Designing a minibinder against a DUF4911 domain-containing protein

How can a binder cover an oily surface while accommodating the charges around it? The target, a DUF4911 domain-containing protein from Desulfonatronovibrionaceae, presents a mostly helical site where leucine, phenylalanine and alanine lie beside acidic residues and a lysine. Shielding nonpolar groups from water is generally favorable, whereas burying a charge without a partner is costly.

Target sequence: MSFTPLFSRRVYVELERKDIALFKFLLESMDNLAYMSVVDKYRAVVQLVYAPGSEDDLDNFLAAAGREINLKVVYRGALKNEKNF

Starting minibinder: PVRVYVTMSRRKSRILLRLLRRLPGIRFRARRVSRGISIYLVITRRQFYLLYRLIRRLGLFGMFINLLRAIAAAYLESPDGDADVYVNDPDD

Backbone model:
């Protein structure tokens, strides 16, 4: 069975620095919801990479986490059709 | 495991102690101090996950968020858990 390149989606979330470790821990407690990378440690912006079809679960997670820690979605990136770099 | 030294108000400490008693295998001690209750606990990554889940399930996240932040930061910096954490979290 051949596999075409997986297209994934990206959301960028701004946090407070003090919450990066807790947010990472909270995300990891979810069953394979998304993969996190820190993309700007000075503004505490993180990238969440997730599979198509998980948008509702991710949005529910972000809403729930946002009730407890200060977070803001700052960008929802287009994916899969990579630029030339 | 992370060694946690936390001082909280009597009210928050009583709640935390009830939560800790529900966690399998967790070691902790408490003593009264002039500003509340001092709690010493030794918490593995697995026990921390269980504590987090219990706190979330009971709707107590805001009450213990500073404790959760401190332990999470310790494990981020020292994944094998060889760290001491000091938390002074007065009541609000």

All structures and binding outcomes here are computed predictions, untested by experiment.

The starting binder uses its second and third helices to cover target A21, L22, F25 and L26. Each step makes one or more replacements in the running best, which is initially this starting design.

Problem 1. What follows from L68->P in the binder's third helix?

Solution. It is predicted to diminish binding, and the starting design stays. Binder L68 rests against target L22, whereas the proline variant cannot be placed reliably on the target. Proline lacks the backbone hydrogen bond donor that a helix uses, so it may distort this segment.

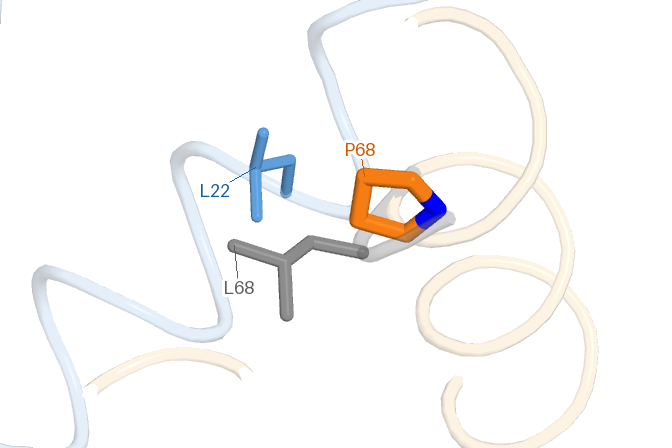
Binder replacement L68->P near target L22, with the old side chain gray, the new one orange and target residues blue. These views use one predicted model apiece and draw its polar contacts as dashes; only those that persist from model to model count as bonds in the text.

Problem 2. How does the binder fare with R56->H in its second helix and F61->N in its third?

Solution. The pair is predicted to be harmful and is dropped. Beforehand, binder R56 grazes target M30, and binder F61 meets target L22, L26 and E68. Afterward, no dependable bound arrangement emerges. Putting polar asparagine against the target's leucines is a plausible cause, but the replacements are not separated.

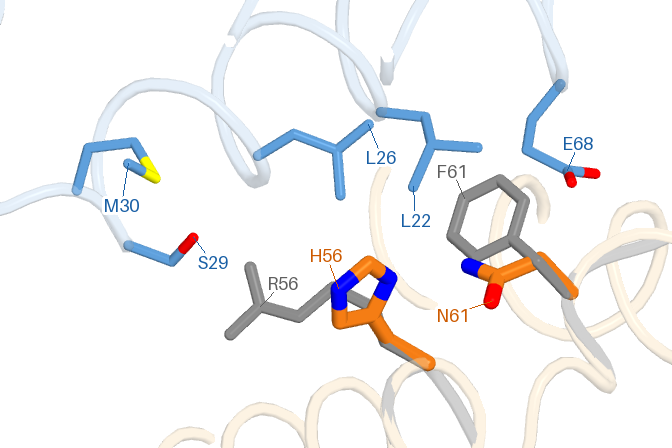
Binder replacements F61->N and R56->H, laid onto the earlier pose, near target L22, L26, M30 and E68.

Problem 3. What does Y52->L do in the binder's second helix?

Solution. Leucine is predicted to boost binding and enters the running best. Binder Y52 touches target F25 and L26, while L52 touches only F25. Elsewhere, binder A72 and Y75 gain contact with target F25, suggesting that the smaller side chain lets the helices settle around that ring.

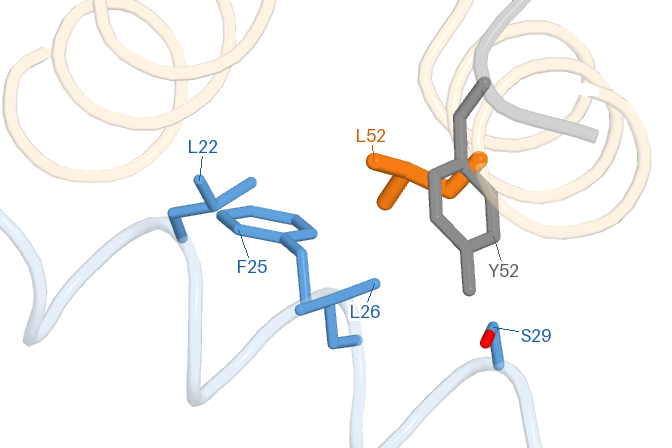
Binder replacement Y52->L near target L22, F25, L26 and S29.

Problem 4. Y49->W puts a larger ring on the binder's second helix. What is the effect?

Solution. Predicted binding is about the same, so Y49 stays. Both rings lie against target F25, E28 and S29, but tryptophan loses the hydrogen bond to E28. The backbone of binder G62 also loses its hydrogen bond to target E68. New contacts may compensate: binder L52 reaches target L22, and binder R56 reaches target L26 and E68.

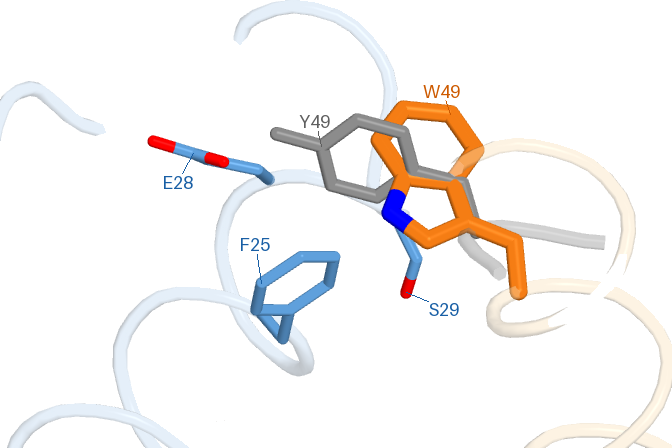
Binder replacement Y49->W near target F25, E28 and S29.

Problem 5. What if the same position takes a positive charge, through Y49->K?

Solution. This is predicted to be helpful and is carried forward. Lysine keeps contact with target F25, loses S29, and trades tyrosine's packing and hydrogen bond at E28 for a salt bridge. The shifts elsewhere match those seen with tryptophan, so the charge pair is the likely advantage.

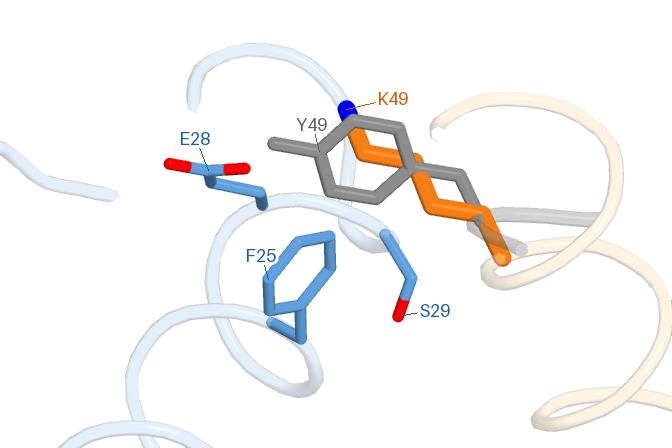
Binder replacement Y49->K near target F25, E28 and S29.

Problem 6. What comes of combining R56->M in the binder's second helix with L76->A in its third?

Solution. Together they are predicted to boost binding, and both join the running best. Binder R56 touches target L26 and forms a salt bridge with E68, whereas M56 nestles among target L26, M30, F61 and A64. Shortening binder L76 leaves only a glancing contact with target A21. Binder K49 now lies against target E28 and S29, and binder R53 pairs with target D31, while binder L52 and R69 lose their packing against target L22 and K18, respectively. Methionine plausibly suits its nonpolar surroundings, though neither replacement can be credited alone.

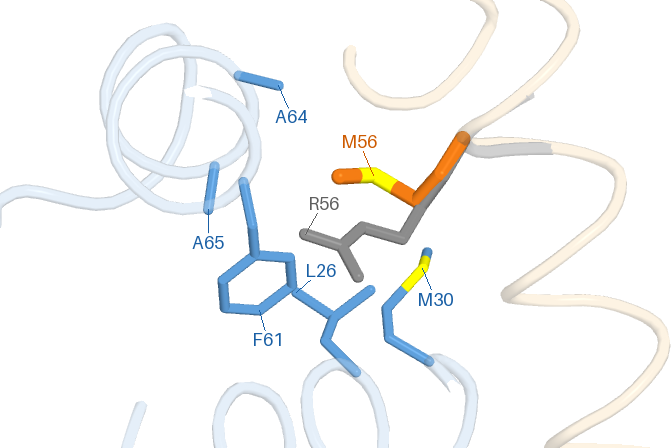
Binder replacement R56->M, with the old binder laid onto the new pose, near target L26, M30, F61 and A64.

Problem 7. How does F48->M in the binder's second helix turn out?

Solution. It is predicted to be harmful, so F48 remains. Both side chains touch target F25, and the contacts alone do not explain the difference. A rigid aromatic ring may fit against F25 better than a flexible chain does.

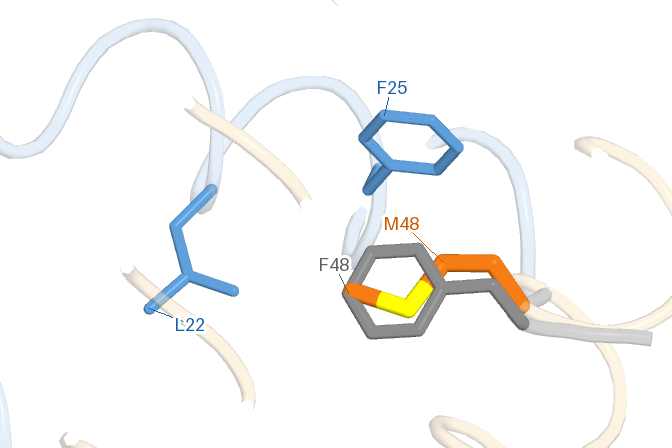
Binder replacement F48->M near target L22 and F25.

Problem 8. I65->V removes a carbon from a side chain on the binder's third helix. What happens?

Solution. The replacement is predicted to be harmless but offers no clear gain, and I65 stays. Isoleucine only brushes target L22, E68 and I69, while valine rests against E68. Binder K49 loses target S29, and binder M56 loses target M30. So lightly engaged a position may have room for variation.

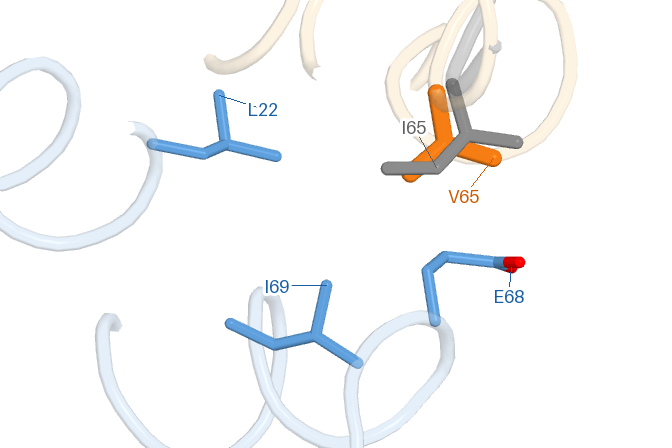
Binder replacement I65->V near target L22, E68 and I69.

Problem 9. F48->Y and A72->S add hydroxyl groups to the binder's second and third helices. What is the result?

Solution. The combination is predicted to diminish binding and is set aside. Binder Y48 keeps phenylalanine's contact with target F25. Binder A72 meets target A21, L22 and F25, and serine there loses F25. Either hydroxyl could be costly in these nonpolar surroundings.

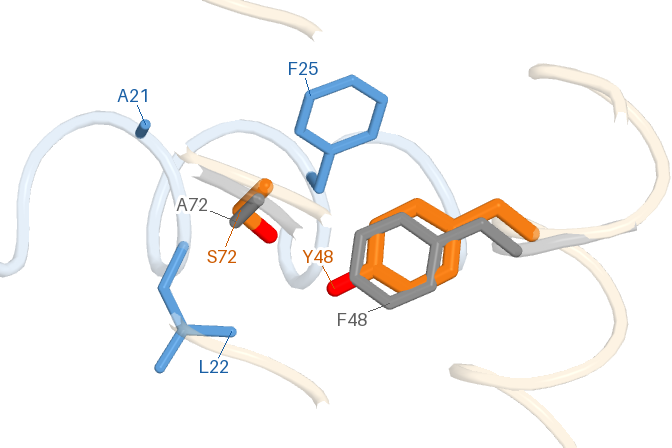
Binder replacements A72->S and F48->Y near target A21, L22 and F25.

Problem 10. What about F61->Y together with A72->S, both in the binder's third helix?

Solution. This pair is predicted to be very harmful, and neither is kept. Binder F61 contacts target L22, L26, A65, E68 and I69, while tyrosine retains only L26 and E68. Binder S72 keeps alanine's contacts with target A21, L22 and F25. Burying unpartnered hydroxyls may be the trouble, but each replacement's share is unknown.

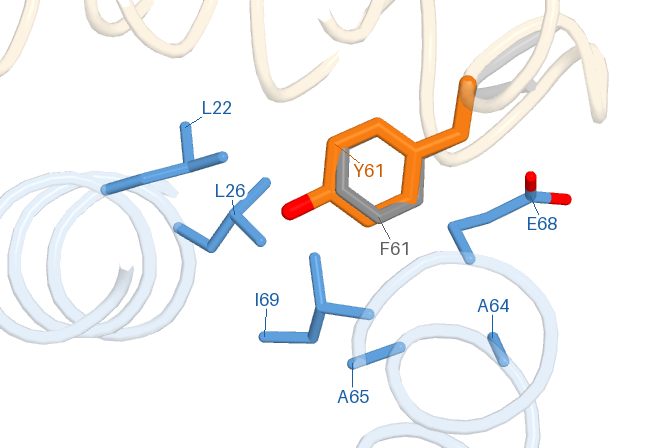
Binder replacement F61->Y near target L22, L26, A65, E68 and I69.

Problem 11. How does the binder's second helix respond to M56->Y?

Solution. Tyrosine is predicted to diminish binding, so M56 stays. It keeps methionine's contacts with target L26, M30, F61 and A64, adds A65, and hydrogen bonds to the backbone of target F61. Meanwhile, the binder's own F61 loses target A65. The added contacts do not explain the decline, though the bulky ring may crowd its neighbors.

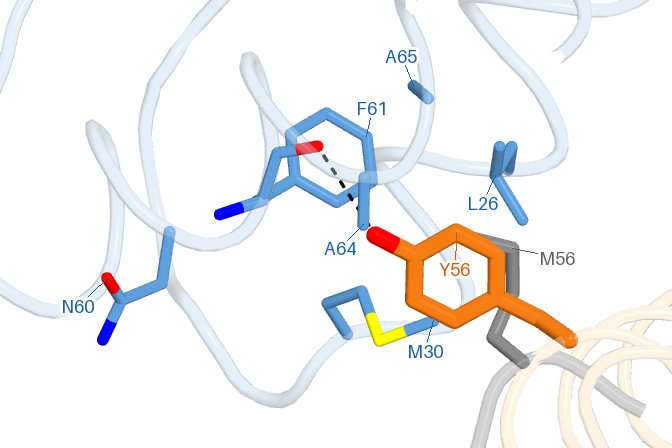
Binder replacement M56->Y near target L26, M30, F61, A64 and A65.

Problem 12. L52->M exchanges one nonpolar side chain for another on the binder's second helix. What follows?

Solution. The exchange is predicted to be harmful, and L52 is retained. Both residues touch target F25 and L26. Binder I65 gains target E68, while binder M56 loses target A64. These shifts give no clear explanation, but compact, branched leucine may fit more precisely.

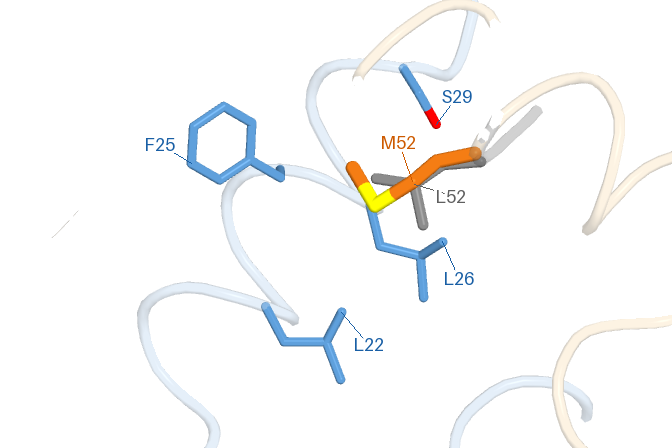
Binder replacement L52->M near target L22, F25, L26 and S29.

Problem 13. What do R45->S and M56->H do together in the binder's second helix?

Solution. They are predicted to diminish binding sharply and are discarded. Binder R45 lies against target F25, which serine scarcely reaches. Histidine keeps methionine's contacts with target L26, M30 and A64 but loses target F61. Binder F61 also loses target A65 and I69, and binder A72 loses target F25, although the backbone of binder G62 gains a hydrogen bond to target E68. Poorer coverage of nonpolar surface, from either replacement or both, is a reasonable inference.

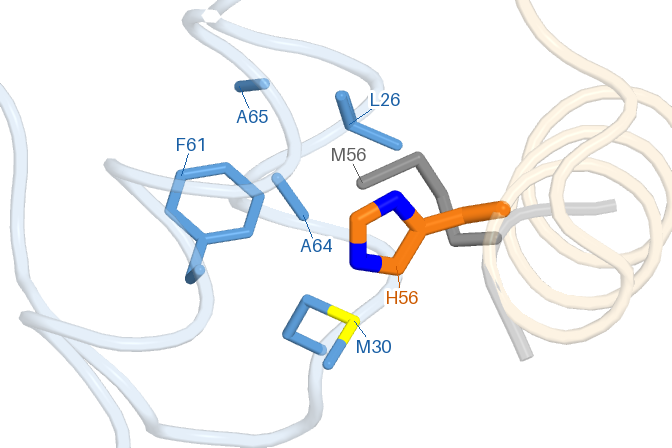
Binder replacement M56->H near target L26, M30, F61 and A64.

Problem 14. R69->F swaps a charge for a ring on the binder's third helix. How does it fare?

Solution. The swap is predicted to be very harmful, so R69 stays. Arginine forms a salt bridge with target D19, despite sitting near the positive charge of target K18. With phenylalanine, the binder has no reliable placement. The salt bridge may matter more than the nearby repulsion.

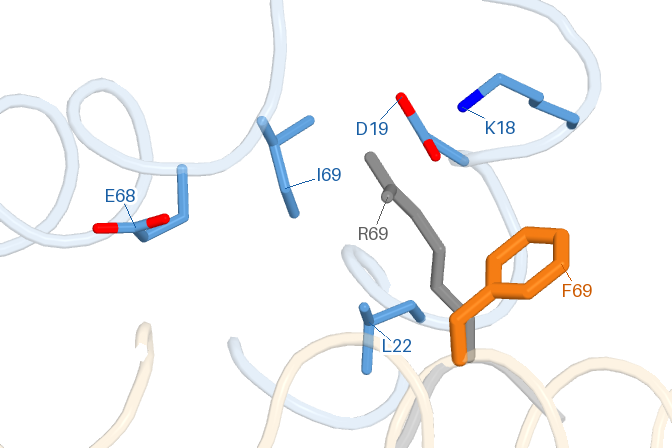
Binder replacement R69->F near target K18, D19 and L22.

Problem 15. What is the effect of F61->L in the binder's third helix?

Solution. Leucine is predicted to be helpful and becomes part of the running best. It keeps phenylalanine's contacts with target L26 and E68 and gives up L22, A65 and I69, while binder I65 gains target L22. Tyrosine retains the same partners in step 10, so the list of contacts cannot account for both outcomes. A smaller, wholly nonpolar side chain may let the helix seat better.

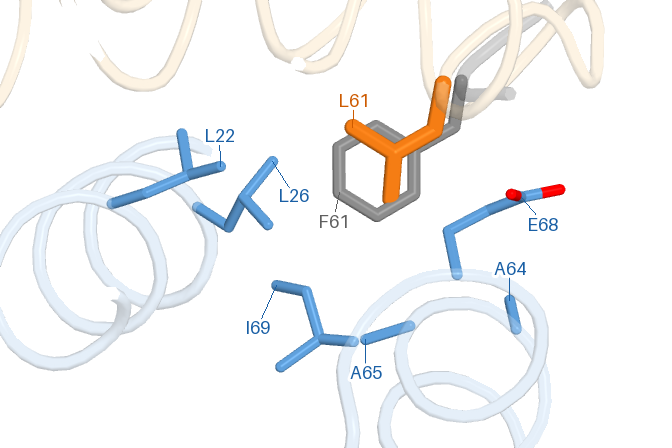
Binder replacement F61->L near target L22, L26, A65, E68 and I69.

Problem 16. I65->L moves a side-chain branch on the binder's third helix. What happens?

Solution. The replacement is predicted to be neutral, and the running best keeps I65. Isoleucine touches target L22, whereas leucine touches target I69. One nonpolar contact appears to substitute for the other.

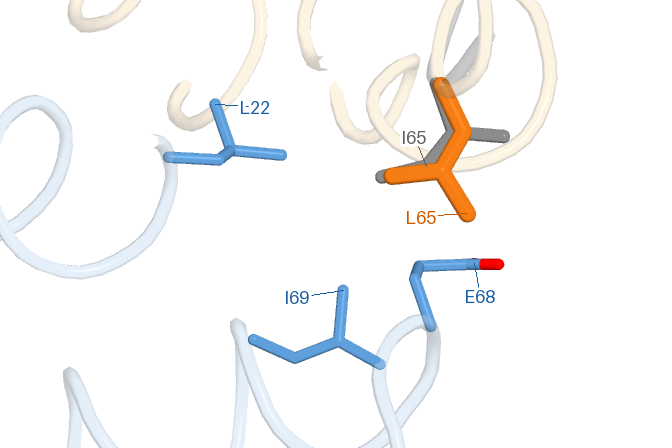
Binder replacement I65->L near target L22, E68 and I69.

The overall best design comes from step 15 and carries Y49->K, Y52->L, R56->M, F61->L and L76->A. It is predicted to bind far better than the starting design, and its interface is modelled with confidence.

Final sequence: PVRVYVTMSRRKSRILLRLLRRLPGIRFRARRVSRGISIYLVITRRQFKLLLRLIMRLGLLGMFINLLRAIAAAYAESPDGDADVYVNDPDD

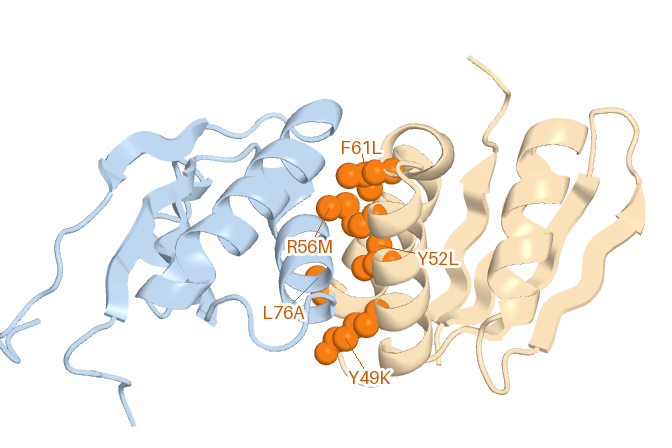
The whole final complex, with the target pale blue, the binder pale orange and side chains that differ from the start as orange spheres.

For this target, the predictions favor a closely fitted nonpolar center. Binder R45, F48, K49, L52, A72 and Y75 surround target F25, while binder L52, M56 and L61 cover target L26, and binder I65, L68 and A72 cover target L22. Among the binder residues tried, the preferences are phenylalanine at 48, leucine at 52 and 61, and methionine at 56. Position 65 accepts isoleucine, valine or leucine.

Around that center, the predictions favor positive side chains facing the target's acids: binder K49 with target E28, binder R53 with target D31, and binder R69 with target D19. They disfavor proline at binder position 68, tyrosine at 56, and trading the charge at 69 for phenylalanine. Polar replacements at 48, 56, 61 and 72 also look risky, though most of that evidence comes from paired changes. A side chain's shape and chemistry appear to matter more to predicted binding than how many target residues it reaches.